# Designing a nanobody against a DUF35 protein

How can a binder grip a surface where exposed strands mix nonpolar and small polar residues beside an acidic loop? It must cover the nonpolar groups while finding partners for polar groups that would otherwise face water. The site belongs to a DUF35 domain-containing protein from Methylocystis.

Target sequence: MKPTVGRIVHYFIEDANRQTPGMGQGPYAAIITRVHSDVILDLMVLQPADARHAGSVIKLEEASEDSVSYWTWPPRI

Starting nanobody: DVQLVESGGGSVQAGGSLRLSCAASGKTSSIKTIGWFRQAPGKEREGVAAGFPSLGYTYYADSVKGRFTVSLDNAENTVYLQMNSLKPEDTALYYCAAVKRYLNDLPAPGEYAYWGQGTQVTVSS

Co-folded model of the target and the binder:
């Protein structure tokens, strides 16, 4: 599956970069707004009361010390 | 365990070009993000450009997009900033910085762990 503008992915971010206490690290629904490669995207991240841009987000399969945030494909049902 | 040395600064007329270099040494294989910052007199440091060396990916502040280009030479552990169509507003002390994490967007200076000493760029009208 290739990322294309308009597709939905999951976005994750460390709690330390958040301003809303009690919110989890994700997943957040996010819309692909630009494709730089199969692994690096710009996203519009959807939150309950807001939407925020996240640029240059790298793909990881799980949280890692190597990145503050990442995107992945939503799991299949 | 990472050292960064900038070079290539100097004086140039408006419309001119300069190429900055950032040579990295030490444990450079763990670097995930390298960025360029600048600080003009009386202003805060601002991010100019950044990249992920292992992925060949680069990204830029809007103010320099289309004029500045970052290139990555992983074999020489060197990052270049090609600055074209220079304007007097580009006059600043330019720094390279590095960190062992992928950072999205042009992150604040505090997200970077290793810094060079800076190289001066002066653009006269």
């Amino acid at each position: 599956m290739k990322p294309t503008v308009g597709r939905i992915v999951h976005y994750f971010i460390e709690d330390a970069n958040r301003q809303t206490p009690g919110m989890g690290q994700g997943p957040y629904a996010a819309i692909i707004t630009r494709v730089h490669s199969d692994v690096i995207l710009d996203l519009m991240v959807l939150q309950p009361a807001d939407a925020r841009h996240a640029g240059s987000v790298i793909k990881l399969e799980e949280a890692s010390e190597d990145s503050v945030s990442y995107w992945t494909w939503p799991p299949r049902i | 365990d990472v050292q960064l040395v900038e070079s290539g600064g100097g004086s140039v007329q408006a419309g001119g070009s300069l190429r900055l270099s950032c040579a990295a040494s030490g444990k450079t294989s763990s670097i995930k993000t390298i960025g360029w910052f600048r600080q003009a007199p009386g202003k805060e440091r601002e991010g100019v450009a950044a990249g992920f060396p292992s992925l060949g990916y680069t990204y830029y502040a809007d103010s320099v997009k289309g004029r500045f280009t970052v290139s990555l030479d992983n074999a020489e552990n060197t990052v270049y900033l090609q600055m074209n169509s220079l304007k007097p507003e580009d006059t600043a002390l330019y720094y390279c910085a590095a960190v062992k994490r992928y950072l999205n967007d042009l992150p604040a200076p505090g997200e970077y762990a290793y810094w060079g000493q800076g190289t001066q760029v002066t653009v006269s009208s």

All structures and binding outcomes here are computed, not measured. Numbering is sequential along each chain and follows no antibody scheme. Every substitution is in the binder, and each step is built on and compared with the running best.

## Step 1

Q: What do Lys100Arg and Arg101Asn do in the CDR3 loop?

A: The variant ranks far lower and is dropped. Binder Lys100 only grazes target Asp66, but Arg101 forms a salt bridge with target Glu14 and hydrogen-bonds to the target backbone at Glu65 and Ser67. No reliable complex emerges afterward. Short, neutral asparagine probably cannot replace arginine, though neither substitution is tested alone.

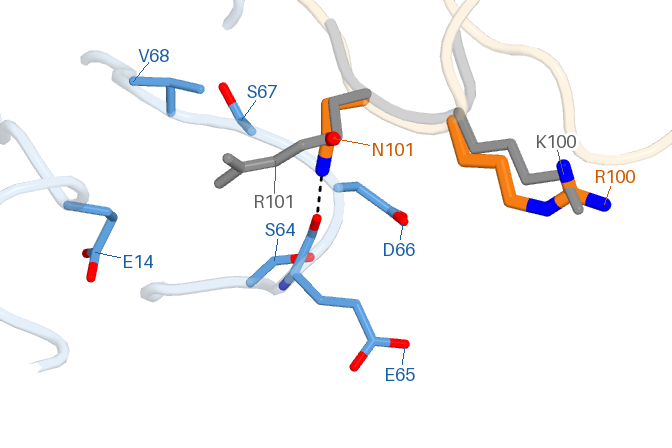
Lys100Arg and Arg101Asn near target Glu14 and Ser64 to Val68, with old side chains gray, new ones orange and target residues blue. Dashes in these pictures mark polar contacts in a single prediction; a bond that most other predictions lack is treated as absent in the text.

## Step 2

Q: How does Tyr102Ile fare in CDR3?

A: It is predicted to bind far more weakly. Tyrosine rests against target Ile58, Asp66 and Ser67 and pairs backbones with Asp66, whereas the variant cannot be placed confidently. Shorter, branched isoleucine may lack the reach.

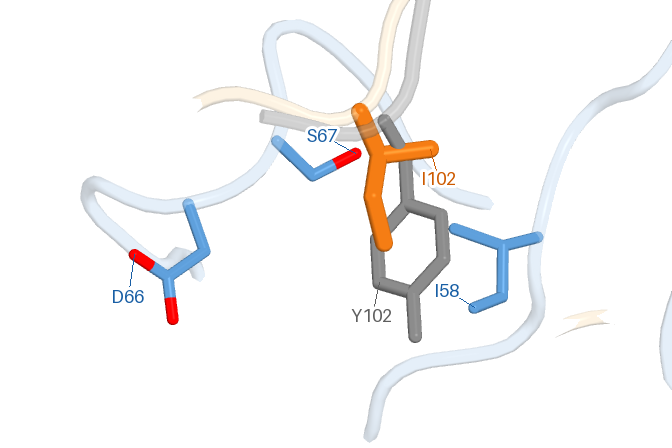
Tyr102Ile beside target Ile58, Asp66 and Ser67.

## Step 3

Q: What follows from Lys32Asn in CDR1?

A: The design ranks lower, so lysine stays. Lysine lies against target Asp66, which asparagine hardly reaches. A long, positive side chain plausibly suits this acidic loop.

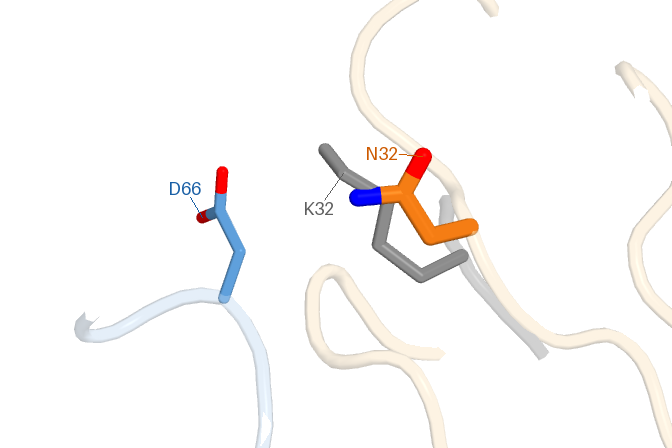
Lys32Asn beside target Asp66.

## Step 4

Q: What happens with Phe52Tyr in CDR2 and Glu111Leu in CDR3?

A: The pair is predicted to stabilize the complex and joins the running best. Tyrosine keeps phenylalanine's contact with target Ile40 and adds a hydrogen bond to the backbone of target Ser56. Binder Tyr102 gains backbone hydrogen bonds to target Ser67 and Val68, and binder Leu103 meets that valine. Position 111 has no steady contact either way, so the new hydroxyl is a plausible but unproven cause.

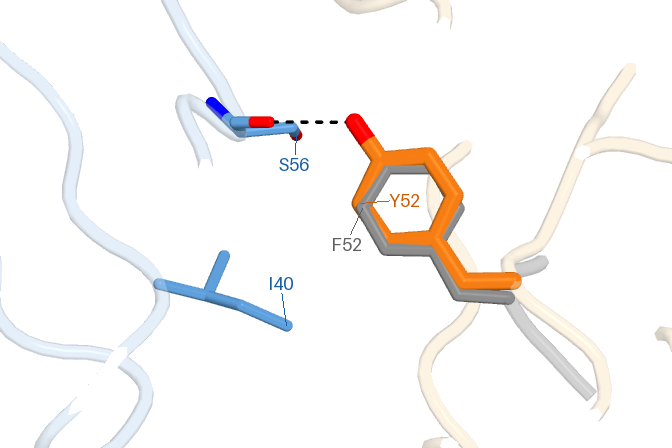
Phe52Tyr with target Ile40 and Ser56.

## Step 5

Q: What does Tyr102Gln do?

A: It ranks far lower. Tyrosine's packing against target Ile58 and Ser67 gives way to an uncertain binding arrangement. A polar amide may be a poor neighbor for that isoleucine.

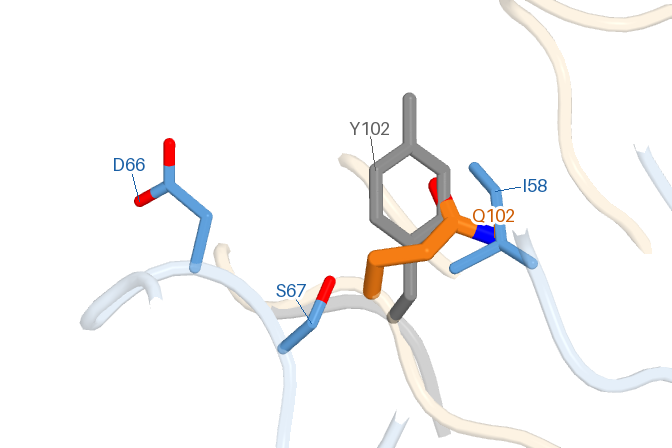
Tyr102Gln near target Ile58, Asp66 and Ser67.

## Step 6

Q: How does Tyr57Trp in CDR2 compare?

A: Weaker binding is predicted, and tyrosine stays. Tryptophan still touches target His36 and Ile40 and hydrogen-bonds to Ser56, but loses the hydrogen bond to His36 and the packing against Ser56. Binder Tyr52 also shifts from target Ile40 to Ile58, suggesting that the larger ring disturbs its neighbors.

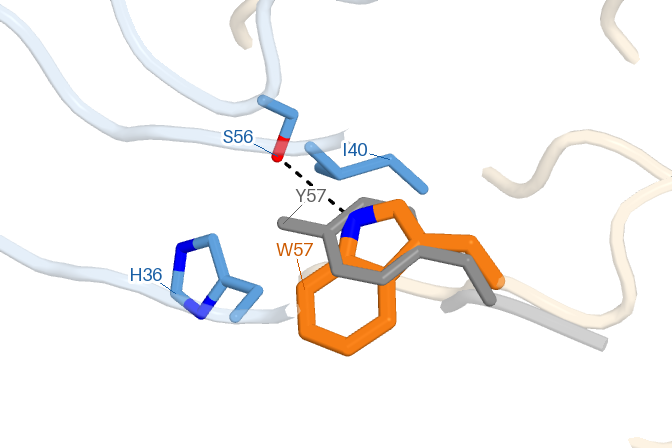
Tyr57Trp among target His36, Ile40 and Ser56.

## Step 7

Q: What follows from Pro107Leu in CDR3?

A: The variant is predicted to bind far more tightly and becomes the running best. Neither residue steadily touches the target, so direct contacts do not explain this. Among other shifts, binder Asn104 gains a hydrogen bond to target Tyr11 and loses one to target Gly55. Removing proline's backbone constraint may let the loop settle differently.

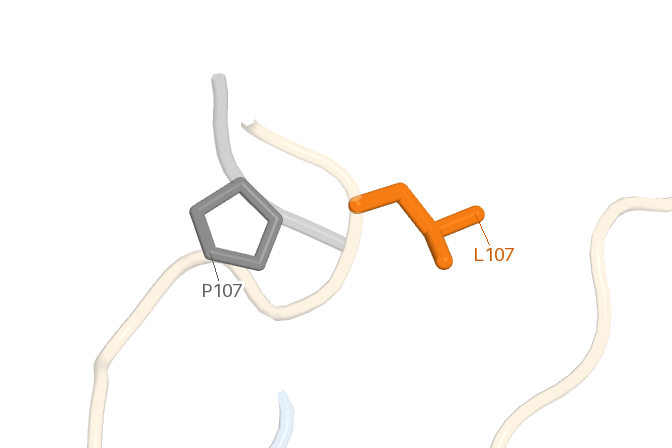
Pro107Leu, with the old binder laid onto the new pose and no target residue close enough to draw.

## Step 8

Q: How does Tyr52Gly fare?

A: It ranks far lower. Glycine removes the ring lying against target Ile40 and Ser56, along with the hydroxyl, and no dependable pose results. Losing both probably leaves this patch unsupported.

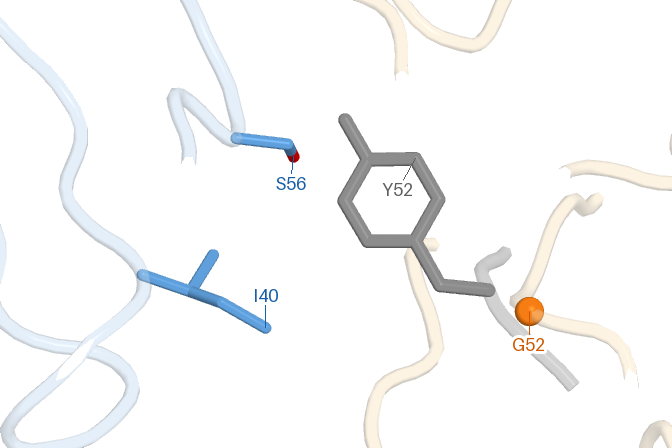
Tyr52Gly laid onto the earlier design's pose, near target Ile40 and Ser56.

## Step 9

Q: What happens when Tyr52Phe accompanies Leu106Asp in CDR3?

A: Together they are predicted to destabilize the complex greatly. Phenylalanine keeps target Ile40 but loses the hydrogen bond and packing at Ser56, while aspartate gives up leucine's contact with that serine. Binder Asp105 also approaches target Asp42, a possible repulsion. Either substitution could be responsible.

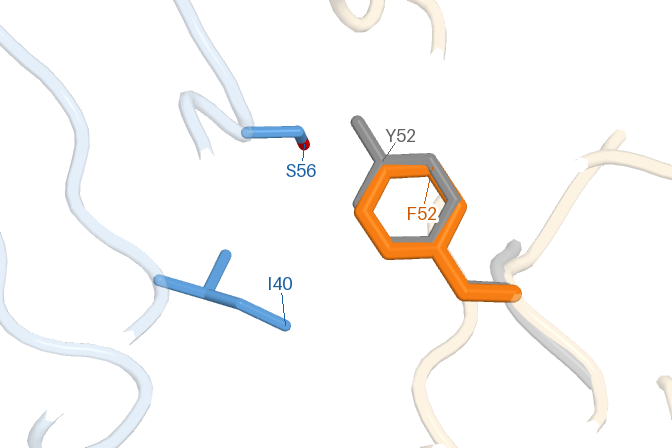
Tyr52Phe beside target Ile40 and Ser56.

## Step 10

Q: What do Arg101His and Tyr102Ile do together?

A: The design ranks far lower. Arginine's salt bridge to target Glu14 and tyrosine's packing against target Ile58 are replaced by no trustworthy interface. Histidine is shorter and mostly neutral, but its share is unclear because Tyr102Ile alone is already damaging in step 2.

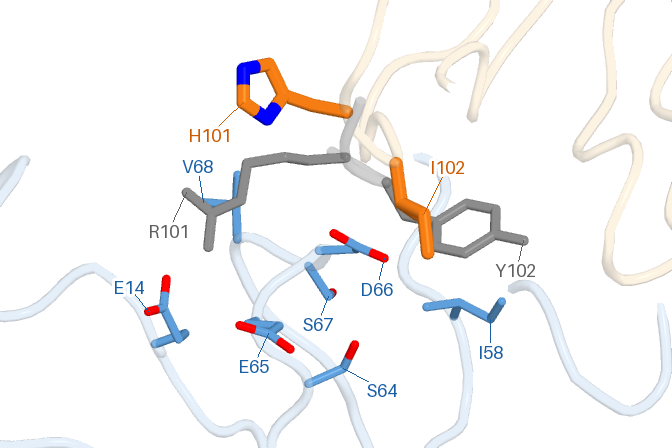
Arg101His and Tyr102Ile near target Glu14, Ile58 and Ser64 to Val68.

## Step 11

Q: How does Leu55Arg in CDR2 compare?

A: It is predicted to bind much more weakly. Both side chains touch target Ile58, although binder Tyr52 loses its packing against target Ser56. That small change hardly explains the drop, and placing a charge against a nonpolar patch may be the larger cost.

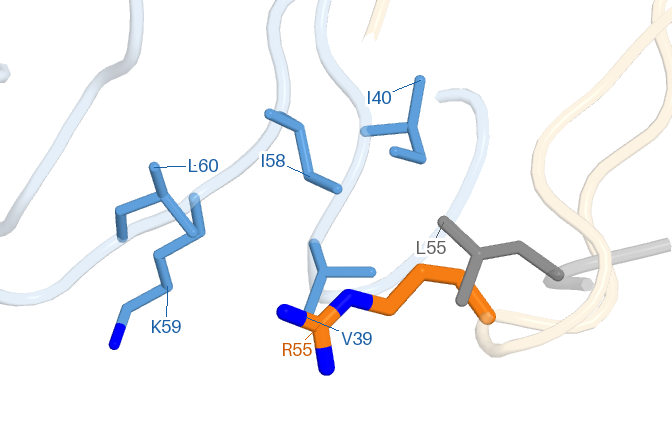
Leu55Arg near target Val39, Ile40, Ile58, Lys59 and Leu60.

## Step 12

Q: What follows from Tyr52Phe with Tyr102Trp?

A: This pair ranks far lower. Tryptophan preserves tyrosine's contacts and adds packing against target Asp66, which also gains a salt bridge to binder Lys32. However, phenylalanine again loses target Ser56, and binder Asn104 loses its backbone pairing with target Gly55. The resemblance to step 9 points toward the missing hydroxyl at 52, without isolating it.

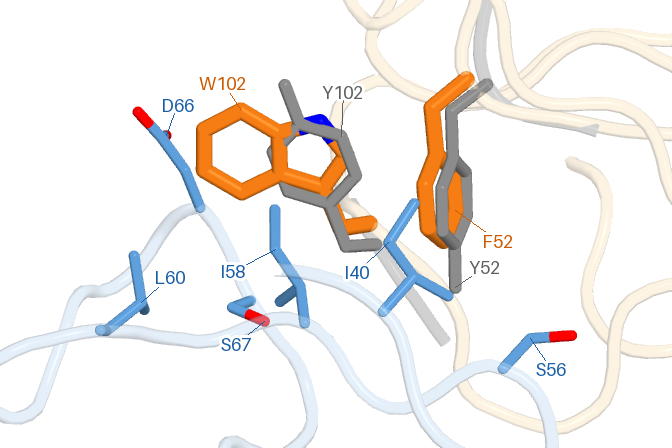
Tyr52Phe and Tyr102Trp with target Ile40, Ser56, Ile58, Asp66 and Ser67.

## Step 13

Q: What does Tyr52Lys do?

A: Much weaker binding is predicted. Lysine retains a hydrogen bond to the backbone of target Ser56 but loses the ring's packing there and at Ile40. Binder Leu106 also leaves that serine. The hydrogen bond alone appears insufficient.

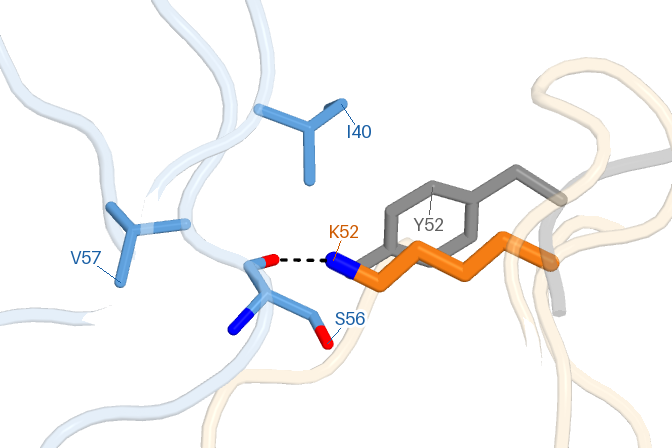
Tyr52Lys near target Ile40, Ser56 and Val57.

## Step 14

Q: How does Tyr102Lys fare?

A: It ranks about level, and the running best keeps tyrosine. Lysine preserves both the packing against target Ile58 and Ser67 and the backbone pairing with target Asp66 and Val68. Its long hydrocarbon stem may stand in for the ring in a way that isoleucine and glutamine cannot.

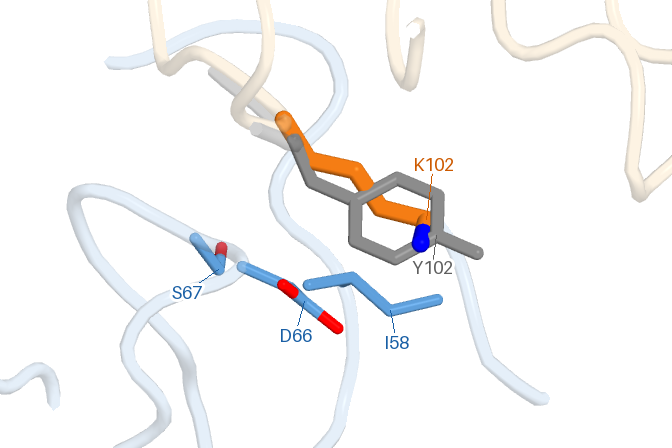
Tyr102Lys beside target Ile58, Asp66 and Ser67.

## Step 15

Q: What happens with Tyr59Phe in CDR2 and Leu106Phe?

A: A large destabilization of the complex is predicted. Binder Tyr59 skims target Arg34, His36 and Ser56, while its replacement skims only Ser56. Position 106 touches target Ser56 either way. These modest differences leave the result unexplained.

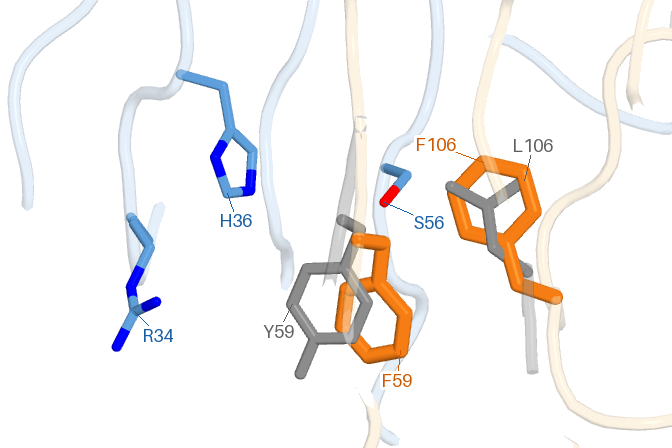
Tyr59Phe and Leu106Phe near target Arg34, His36 and Ser56.

## Step 16

Q: How does Tyr102Gly compare?

A: It ranks far lower. Glycine could in principle keep the backbone hydrogen bonds, but has no side chain to lay against target Ile58 and Ser67, and no convincing pose appears. Added flexibility may compound the lost packing.

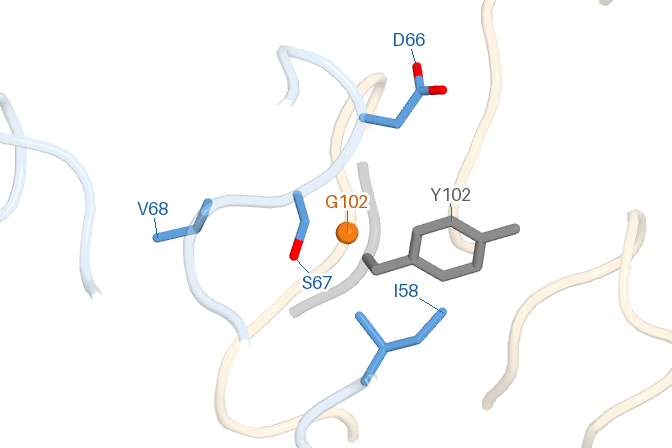
Tyr102Gly with target Ile58, Asp66, Ser67 and Val68.

## Step 17

Q: What do Ile34Met in CDR1 and Gly110Asp in CDR3 do?

A: Predicted binding is essentially unchanged, and neither is carried forward. Neither position holds a steady target contact before or after, which fits the neutral result.

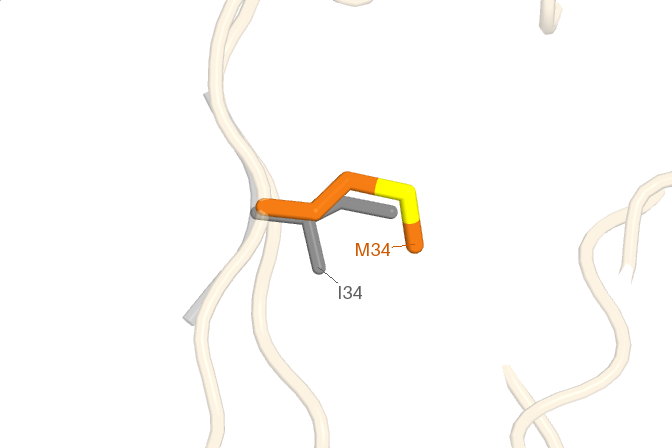
Ile34Met, with no target residue close enough to draw.

## What this target wants

The overall best comes from step 7 and carries Phe52Tyr, Pro107Leu and Glu111Leu. It ranks far higher than the start, with a confidently predicted interface.

Final sequence: DVQLVESGGGSVQAGGSLRLSCAASGKTSSIKTIGWFRQAPGKEREGVAAGYPSLGYTYYADSVKGRFTVSLDNAENTVYLQMNSLKPEDTALYYCAAVKRYLNDLLAPGLYAYWGQGTQVTVSS

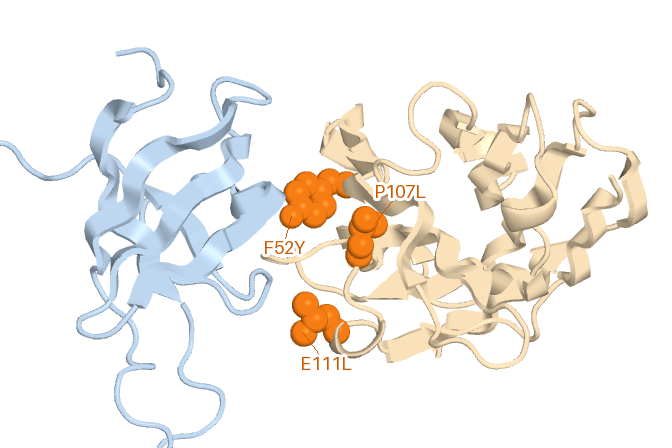
The whole final complex, with the target pale blue, the binder pale orange and side chains that differ from the start as orange spheres.

Against the target's strands, the predictions favor rings that also hydrogen-bond: binder Tyr52 at target Ile40 and Ser56, and binder Tyr57 reaching target His36 as well. Nonpolar binder Leu55 suits target Ile58. At the acidic loop, they favor long, positive binder Lys32 and Arg101, the latter also pairing with target Glu14. Binder position 102 appears to need extended nonpolar surface, from tyrosine or lysine, while leucine is preferred to proline at 107 despite making no steady contact.

The predictions disfavor glycine or lysine at binder position 52, arginine at 55, tryptophan at 57, asparagine at 32, and isoleucine, glutamine or glycine at 102. They also support keeping binder Tyr59, Arg101 and Leu106, although these are changed only in paired substitutions.